The target is the RNA polymerase subunit H/Rpb5 C-terminal domain-containing protein from Mesangiospermae.

Target sequence: MAPPKSPQNPREQAEEQGDEKRKASEAEKEKEKEKEAKEAAEKSRLFRVRRTVLEMLLDRGYDVNKKDIDITKEQFLTSYGDTVSAIRDSLFLSYLKSPPKKEEDKSPGKKEETKSVQIYVFFLNEAKPGAKTIRGYVDKMKADNVSNAILVVQQALSPFARTEVQNNSPKYNIEVFQESELLVNIKNHALMPKHELLTPKEKADLLERYTVKETQLPRIQITDPMARYYGMKRGQVVKITRKSETAGEYITYRYVV

Starting nanobody, numbered sequentially along the chain: QVQLQESGGGLVQPGGSLRLSCAASGSVFIIEFVGWYRQAPGKQREQVATIHIDGTTNYADSVKGRFTISRDNAKNTVYLQMNSLKPEDTAVYYCNAIAGLRSGTEVDSWGQGTQVTVSS

Here is the predicted structure of the unmutated complex.
């Protein structure tokens, strides 16, 4: 007949306390492992977001080195830091866009101001930036005489922060993208048709050649993902090359509104 | 809803001419693309001529130099001028249009067809 176990047995109490310490240590290791996994996932997301931003700037005509786009994840981490916060702080980007070639045109009186355009990209560490934070970025733009910026944010801006961005328009053109919108480059989606933003001359030639007013074109909203990808502005025209089973390949145009 | 109405078909002698029209109506804001297609008895439907919103055109080899596609944006109408017609051109001719709505939505529509008969 087995005797009932006593909680006052010193060896059994020591084994129970040892088990509790081991379980607590295993819980702490598991918690640390989960934190490391979350951090690694965030780093991977930022790697993809940076790549998308660079591809987008290249497609907009900024002087982006393809080698910077093609770096490995390991090279990215080595260059920008060991923590998510350090990475976002280091991810400040600045690029120039060369002016278009001078137009040798018979049209007297046409003049082009051909200066390089600079853009800044800021990756905000603050999850919920306020209007004061936005003003800080605008102040940097003012100090550096830069009129274009992209803010990459973790969440949608609050109404007050959004208003601050809008209040600086049109002198300071500030675009806002959530990190989640940039995890995949939408231009490269298999079903995404080719979009080509027309120059002012190409737009004028199109409208004249086919005797079409811009108001007679179908519209694309300035909030459309591809309009945002190219930084389209109201009044521009985009050429879209689509495919269909009946037409094969066909061309259409959209007026940005 | 977009509706297409073909017209201009009929009976003609070899060497003659016909002008087909495809008029779009309904909620059409602008015609972005039109293709003329034809189907002879016992044969598959084939693309004959296409025109895009920017005036770009394409023609099947069998009709190059004889057929001309054109458009009138104000009337939302596309034309197929068919010259030097041959018995081989005998078919039902269909228009297919991709019409743009003001919103940017596109509607792909077919006409009911018009008979072209070239008799020797």
């Amino acid at each position: 007949m087995a005797p009932p176990k006593s909680p006052q047995n010193p060896r059994e109490q020591a084994e129970e306390q040892g088990d509790e310490k081991r379980k607590a240590s295993e819980a702490e290791k598991e918690k640390e492992k989960e934190k490391e996994a979350k951090e690694a996932a965030e780093k991977s997301r930022l790697f993809r977001v940076r790549r998308t931003v660079l591809e987008m700037l290249l497609d907009r005509g900024y002087d982006v080195n393809k080698k910077d786009i093609d770096i490995t994840k390991e090279q990215f981490l080595t260059s920008y830091g060991d923590t998510v916060s350090a990475i976002r702080d280091s991810l400040f980007l600045s690029y120039l866009k060369s002016p278009p070639k001078k137009e040798e045109d018979k049209s007297p009186g046409k003049k082009e101001e051909t200066k390089s355009v600079q853009i800044y990209v800021f990756f905000l560490n603050e999850a919920k930036p306020g209007a004061k934070t936005i003003r800080g970025y605008v102040d940097k733009m003012k100090a550096d005489n830069v009129s274009n910026a992209i803010l990459v944010v973790q969440q949608a801006l609050s109404p007050f922060a959004r208003t601050e961005v809008q209040n600086n328009s049109p002198k300071y053109n500030i675009e806002v993208f959530q990190e989640s919108e940039l995890l995949v480059n939408i231009k490269n989606h298999a079903l995404m048709p080719k979009h080509e933003l027309l120059t002012p001359k190409e737009k004028a030639d199109l409208l004249e050649r086919y005797t079409v007013k811009e108001t007679q074109l179908p519209r694309i909203q300035i909030t459309d993902p591809m309009a945002r990808y190219y930084g389209m502005k109201r009044g521009q025209v985009v050429k879209i090359t689509r495919k269909s089973e009946t037409a094969g390949e066909y061309i259409t145009y959209r007026y940005v509104v | 809803q977009v509706q297409l109405q073909e017209s201009g078909g009929g009976l003609v002698q070899p060497g003659g001419s016909l002008r087909l029209s495809c008029a779009a109506s309904g909620s059409v804001f602008i015609i972005e693309f039109v293709g003329w297609y034809r189907q002879a008895p016992g044969k598959q439907r084939e693309q004959v001529a296409t025109i895009h919103i920017d005036g770009t055109t394409n023609y099947a080899d069998s009709v190059k130099g004889r057929f001309t596609i054109s458009r009138d944006n104000a009337k939302n109408t596309v034309y197929l001028q068919m010259n030097s017609l041959k018995p081989e051109d005998t078919a039902v001719y269909y228009c297919n249009a991709i019409a743009g709505l003001r919103s940017g939505t596109e509607v792909d529509s077919w006409g009911q067809g018009t008979q072209v008969t070239v008799s020797s």

All structures and binding outcomes here are predictions from modelled interfaces, not measurements.

## Trial 1: Positions 33 and 55

Changing the binder's Phe33 to Asn and Gly55 to Lys was predicted to weaken binding relative to the starting design, the first reference. Phe33 in CDR1 had rested against the target's Ala247 and Tyr250, while Gly55 in CDR2 had no consistent partner. The variant could not be placed reliably. A small amide may cover that patch poorly, but Lys55 could also be responsible.

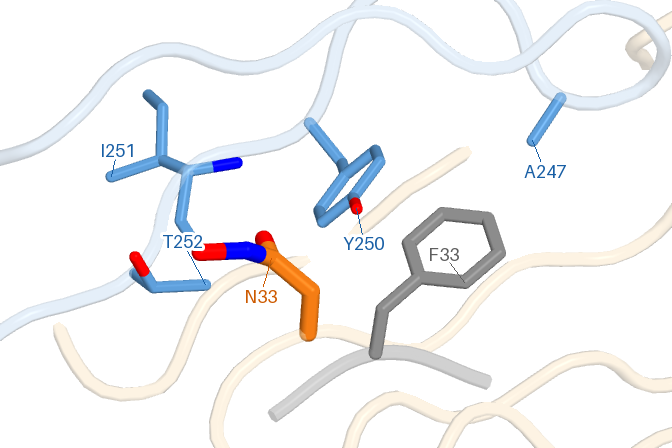
Phe33 to Asn near Ala247 and Tyr250, with the old side chain gray, the new one orange and target residues blue. Throughout, dashed lines are the polar contacts of just the one model drawn; the discussion ignores those that don't recur across predictions.

## Trial 2: Position 53

Ile53 to Met gave higher predicted affinity. In CDR2, isoleucine had packed only against the target's Tyr253, whereas methionine also reached Pro218 and Thr252, probably because it is longer and more flexible. The binder's Arg102 also gained a main-chain hydrogen bond with the target's Arg219. This variant became the reference.

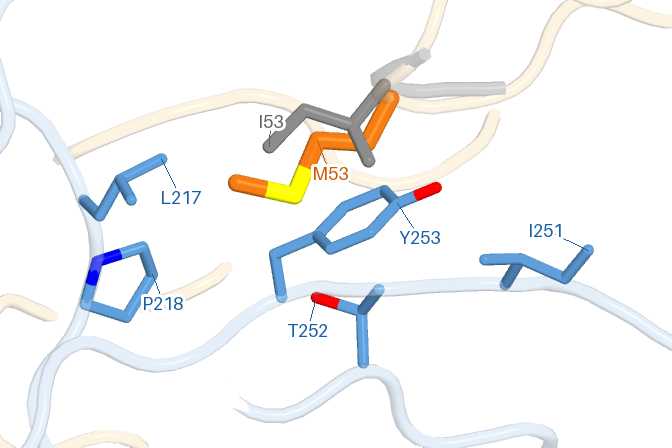
Ile53 to Met beside the target's Pro218, Thr252 and Tyr253.

## Trial 3: Positions 29, 30 and 53

With Phe29 to Leu, Ile30 to Arg and Met53 to Gly, the modelled interface deteriorated sharply. All three original side chains had touched the target's Pro218, and Phe29 also covered Gln216 and Leu217. No dependable binding arrangement emerged, plausibly because so much nonpolar contact was removed at once. The reference stood.

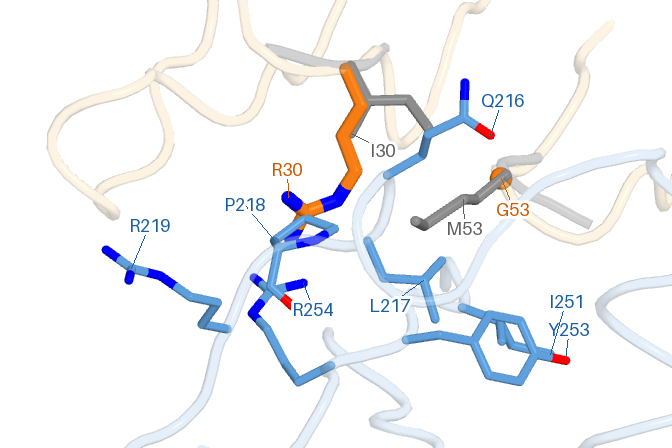
Met53 to Gly and Ile30 to Arg near the target's Pro218 and Tyr253, with the variant overlaid on the earlier pose.

## Trial 4: Positions 33 and 103

Predicted binding was weaker with Phe33 to Tyr and Ser103 to Pro, and neither was kept. Tyrosine preserves the ring that lay against the target's Ala247 and Tyr250, while proline constrains CDR3 where serine had only grazed Arg219. The variant's placement was too uncertain for contacts to explain the loss.

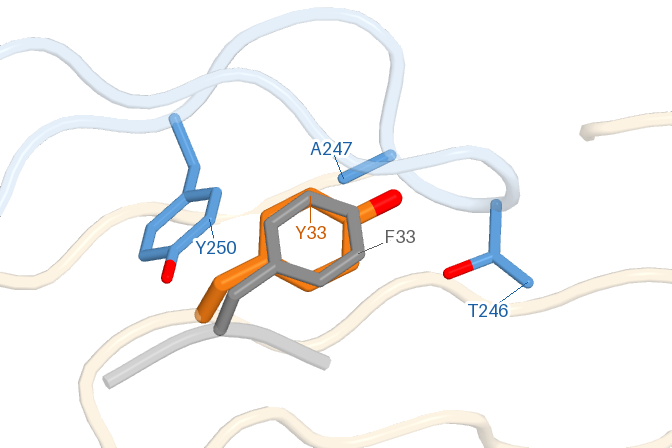
Phe33 to Tyr beside the target's Thr246, Ala247 and Tyr250.

## Trial 5: Position 103

Ser103 to Pro alone was computed to be strongly unfavorable and was discarded. Again there was no reliable pose. Serine had offered little contact, so proline's restricted backbone may have suited this version of the loop poorly.

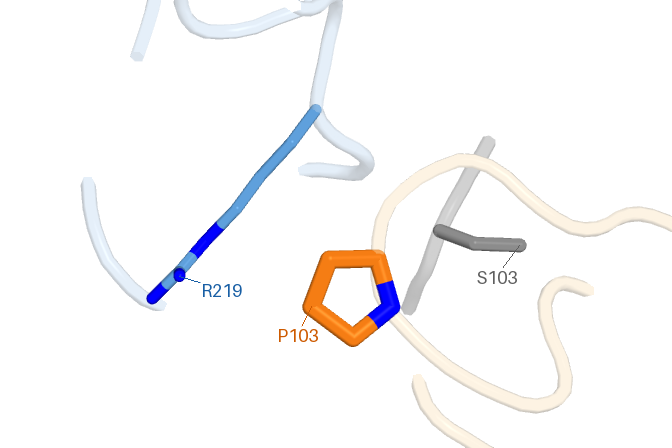
Ser103 to Pro near the target's Arg219.

## Trial 6: Positions 102, 103 and 108

Together, Arg102 to Phe, Ser103 to Pro and Asp108 to Asn produced much higher predicted affinity and a new reference. Phe102 lacked arginine's main-chain bond to the target's Arg219 but packed against both Arg219 and Gln221. Pro103 settled against Ile220 and Arg254, and Asn108 hydrogen-bonded to Thr246, which aspartate had only brushed. In CDR1, Ile30 took over contacts with Gln216 and Leu217 as Phe29 withdrew.

Removing a positive charge beside Arg219 may have helped, but no single substitution can be credited. Proline's effect evidently depended on its companions.

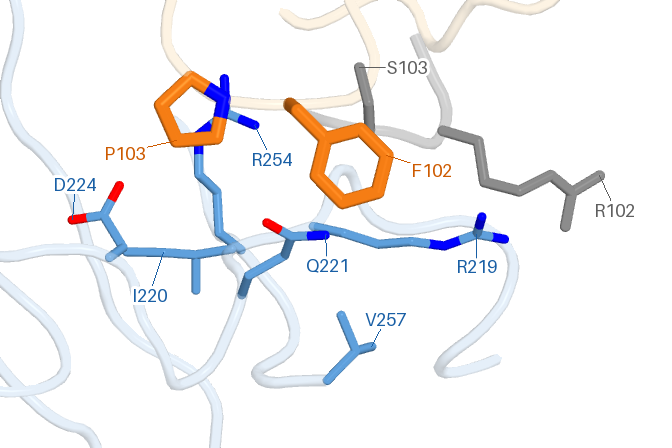
Arg102 to Phe and Ser103 to Pro near the target's Arg219, Ile220, Gln221 and Arg254, with the old binder overlaid on the new pose.

## Trial 7: Positions 32 and 52

Glu32 to Ser with His52 to Phe was predicted to weaken binding greatly, leaving the reference unchanged. Glu32 had touched the target's Pro218, hydrogen-bonded to Thr252 and formed a salt bridge with Arg254, while His52 lay against Tyr250. No trustworthy pose remained. Serine lacks glutamate's reach and charge, a plausible cause, although Phe52 may have contributed.

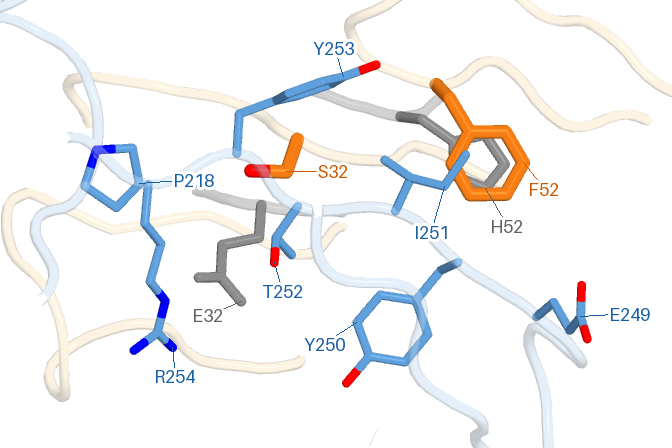
Glu32 to Ser and His52 to Phe near the target's Tyr250, Thr252 and Arg254.

## Trial 8: Positions 33 and 101

The pair Phe33 to Leu and Leu101 to Arg lowered predicted affinity and was dropped. Leu33 still met the target's Ala247 and Tyr250. In CDR3, Arg101 kept the main-chain hydrogen bonds to Arg219 and Arg254 but lost leucine's packing against Arg219, and it brought positive charge near both. The binder's Asn108 also lost its bond to Thr246. Either the charge or the missing ring at 33 could explain the decline.

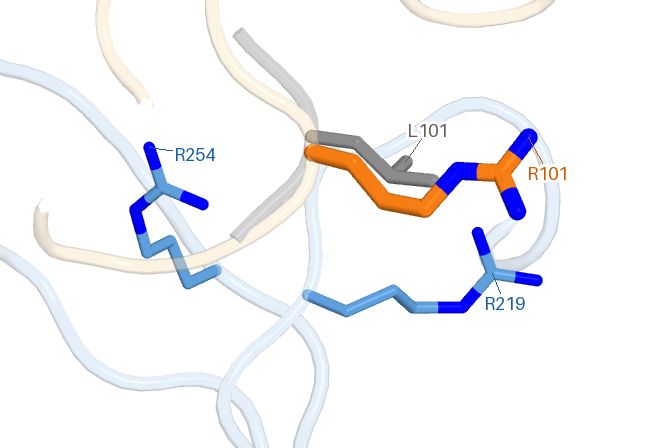
Leu101 to Arg beside the target's Arg219 and Arg254.

## Trial 9: Positions 54, 55 and 101

The modelled interface deteriorated with Asp54 to Ile, Gly55 to Leu and Leu101 to Gln, so the reference stayed. Ile54 retained the backbone bond to the target's Tyr210 and the packing on Tyr210 and Tyr253, but lost aspartate's hydrogen bond to Tyr253. Gln101, like Arg101, kept its backbone bonds while giving up packing on Arg219. Leu55's added contact with Tyr210 apparently did not compensate.

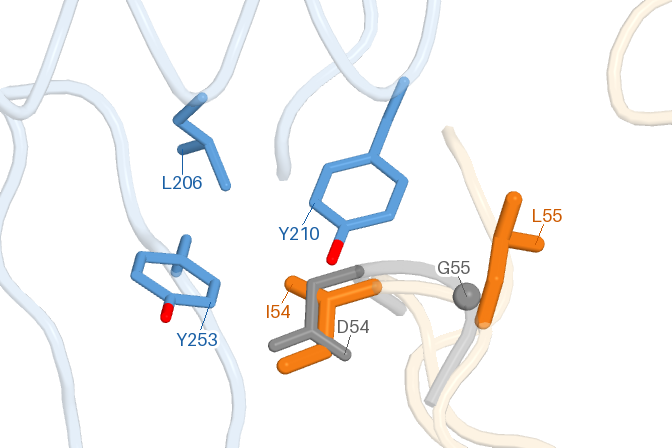
Asp54 to Ile and Gly55 to Leu near the target's Tyr210 and Tyr253.

## Trial 10: Position 33

Phe33 to Arg made predicted binding far weaker and was not retained. The model no longer found a convincing pose. A flexible, charged side chain is probably a poor replacement for a ring lying against the target's Ala247 and Tyr250, especially with Arg242 nearby.

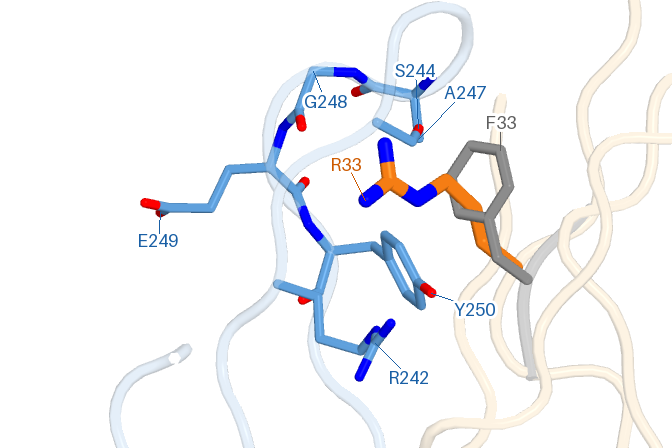
Phe33 to Arg near the target's Arg242, Ala247 and Tyr250, with the variant overlaid on the earlier pose.

## Trial 11: Position 54

For Asp54 to Val, predicted affinity was much lower, and aspartate stayed. Like isoleucine, valine cannot supply a side-chain hydrogen bond to the target's Tyr253, suggesting that polarity matters here. The contacts do not explain why this variant lost a reliable pose when the one carrying Ile54 kept it.

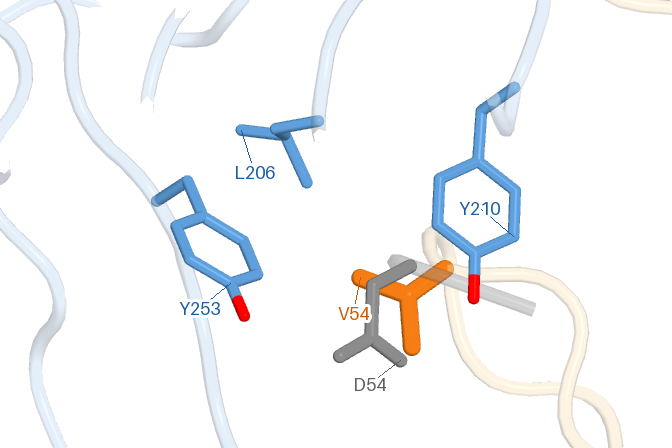
Asp54 to Val near the target's Tyr210 and Tyr253.

## Trial 12: Position 103

Pro103 to Tyr was computed to be highly unfavorable and was set aside. Proline had fitted against the target's Ile220 and Arg254, whereas tyrosine only skimmed Gln221. The binder's Glu106 gained contacts with Arg242 and Tyr250, but Ile30 and Glu32 lost packing along Gln216 to Pro218. With Phe102 and Asn108 present, the compact proline seemed the better fit.

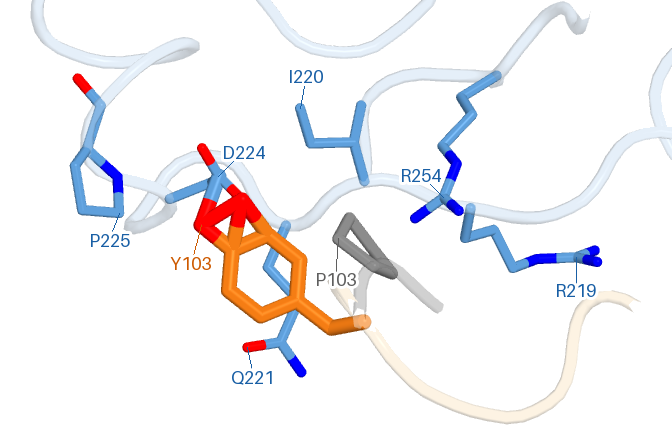
Pro103 to Tyr near the target's Ile220, Gln221 and Arg254.

## Trial 13: Positions 30, 33 and 103

Combining Ile30 to Gly, Phe33 to Tyr and Pro103 to Glu weakened predicted binding severely, and none was adopted. The variant had no credible placement. It removed both the isoleucine covering the target's Gln216 to Pro218 and the proline against Ile220 and Arg254, so the result says little about Tyr33 itself.

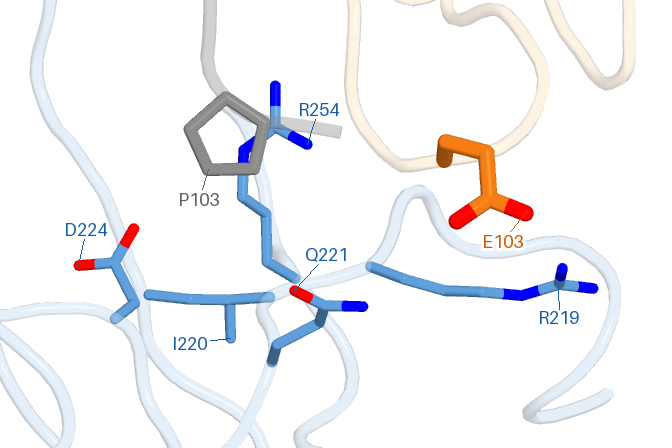
Pro103 to Glu near the target's Ile220 and Arg254, with the variant overlaid on the earlier pose.

## Trial 14: Positions 33 and 96

With Phe33 to Tyr and Asn96 to Met, the modelled interface improved, and the pair entered the reference. Tyr33 preserved the packing on the target's Ala247 and Tyr250. Met96 in CDR3 still lay against Thr246, though both Asn96's and Asn108's hydrogen bonds to it disappeared.

The binder's Ile30 traded Leu217 and Pro218 for Val212 and a main-chain bond with Gln216, and Gly100 gained a backbone bond to Arg254. The benefit may have come from this reseating, and it cannot be assigned to either substitution.

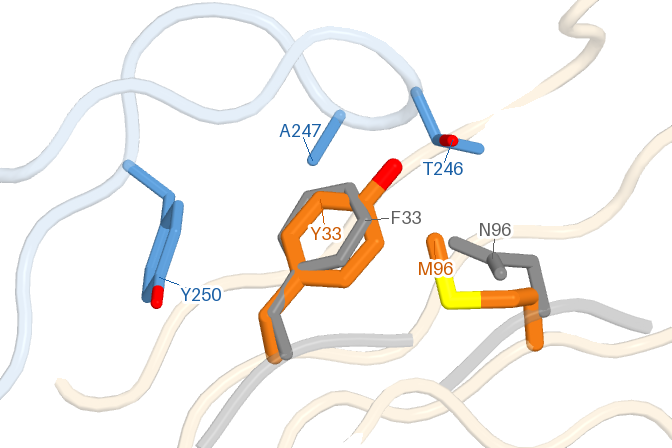
Phe33 to Tyr and Asn96 to Met beside the target's Thr246, Ala247 and Tyr250.

## Trial 15: Position 29

Phe29 to Ala left predicted affinity essentially unchanged, and the reference was kept. By then the ring only grazed the target's Gln216, Leu217 and Pro218, so there was probably little to lose. Alanine still packed against Pro218.

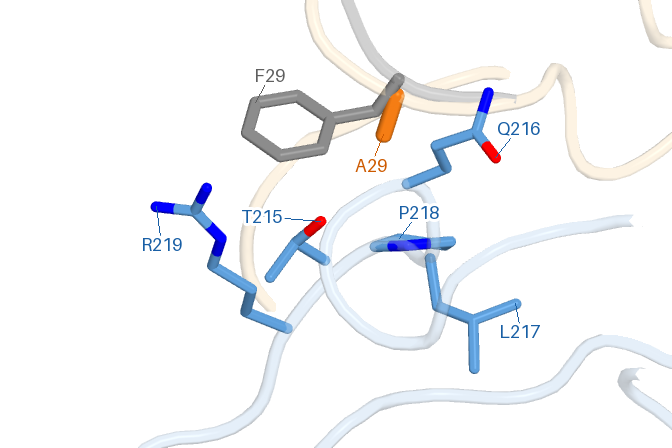
Phe29 to Ala near the target's Gln216, Leu217 and Pro218.

## What the target wants

The best design came from trial 14, with far stronger predicted binding than the start. It carried Tyr33, Met53, Met96, Phe102, Pro103 and Asn108.

Final sequence: QVQLQESGGGLVQPGGSLRLSCAASGSVFIIEYVGWYRQAPGKQREQVATIHMDGTTNYADSVKGRFTISRDNAKNTVYLQMNSLKPEDTAVYYCMAIAGLFPGTEVNSWGQGTQVTVSS

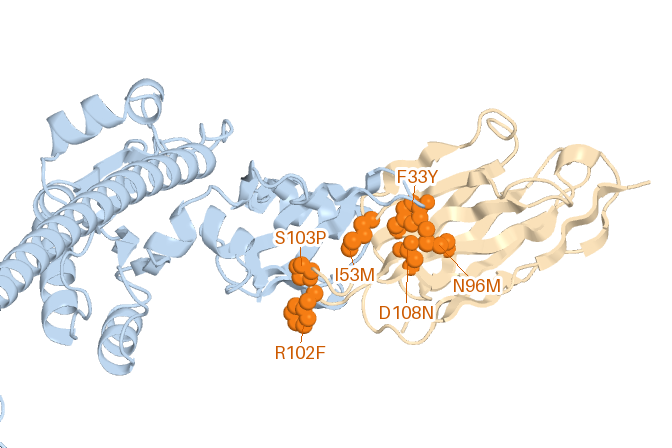
The final complex, with the target pale blue, the binder pale orange and side chains that differ from the start as orange spheres.

The predictions favor nonpolar packing at several binder positions: Ile30 against the target's Val212 and Gln216, an aromatic ring at 33 against Ala247 and Tyr250, and Met53 across Pro218, Thr252 and Tyr253. In CDR3 they favor Leu101, Phe102 and Pro103 together along Arg219 to Gln221, with proline useful only in the right setting. The binder's Tyr37, Met96 and Trp110 surround Thr246, while His52 and Ile98 meet Tyr250.

The favored design also pairs acidic Glu32 and Glu106 with the target's Arg254, and Glu106 with Arg242. Aspartate was preferred at 54, although its hydrogen bond to Tyr253 was absent from the final model. Position 29 appears tolerant.

The clearest things to avoid, by these predictions, are arginine at 33, valine at 54 and tyrosine at 103. Combined substitutions also argue, less directly, against glycine at 30 or 53, losing the acid at 32, and polar or positive side chains at 101.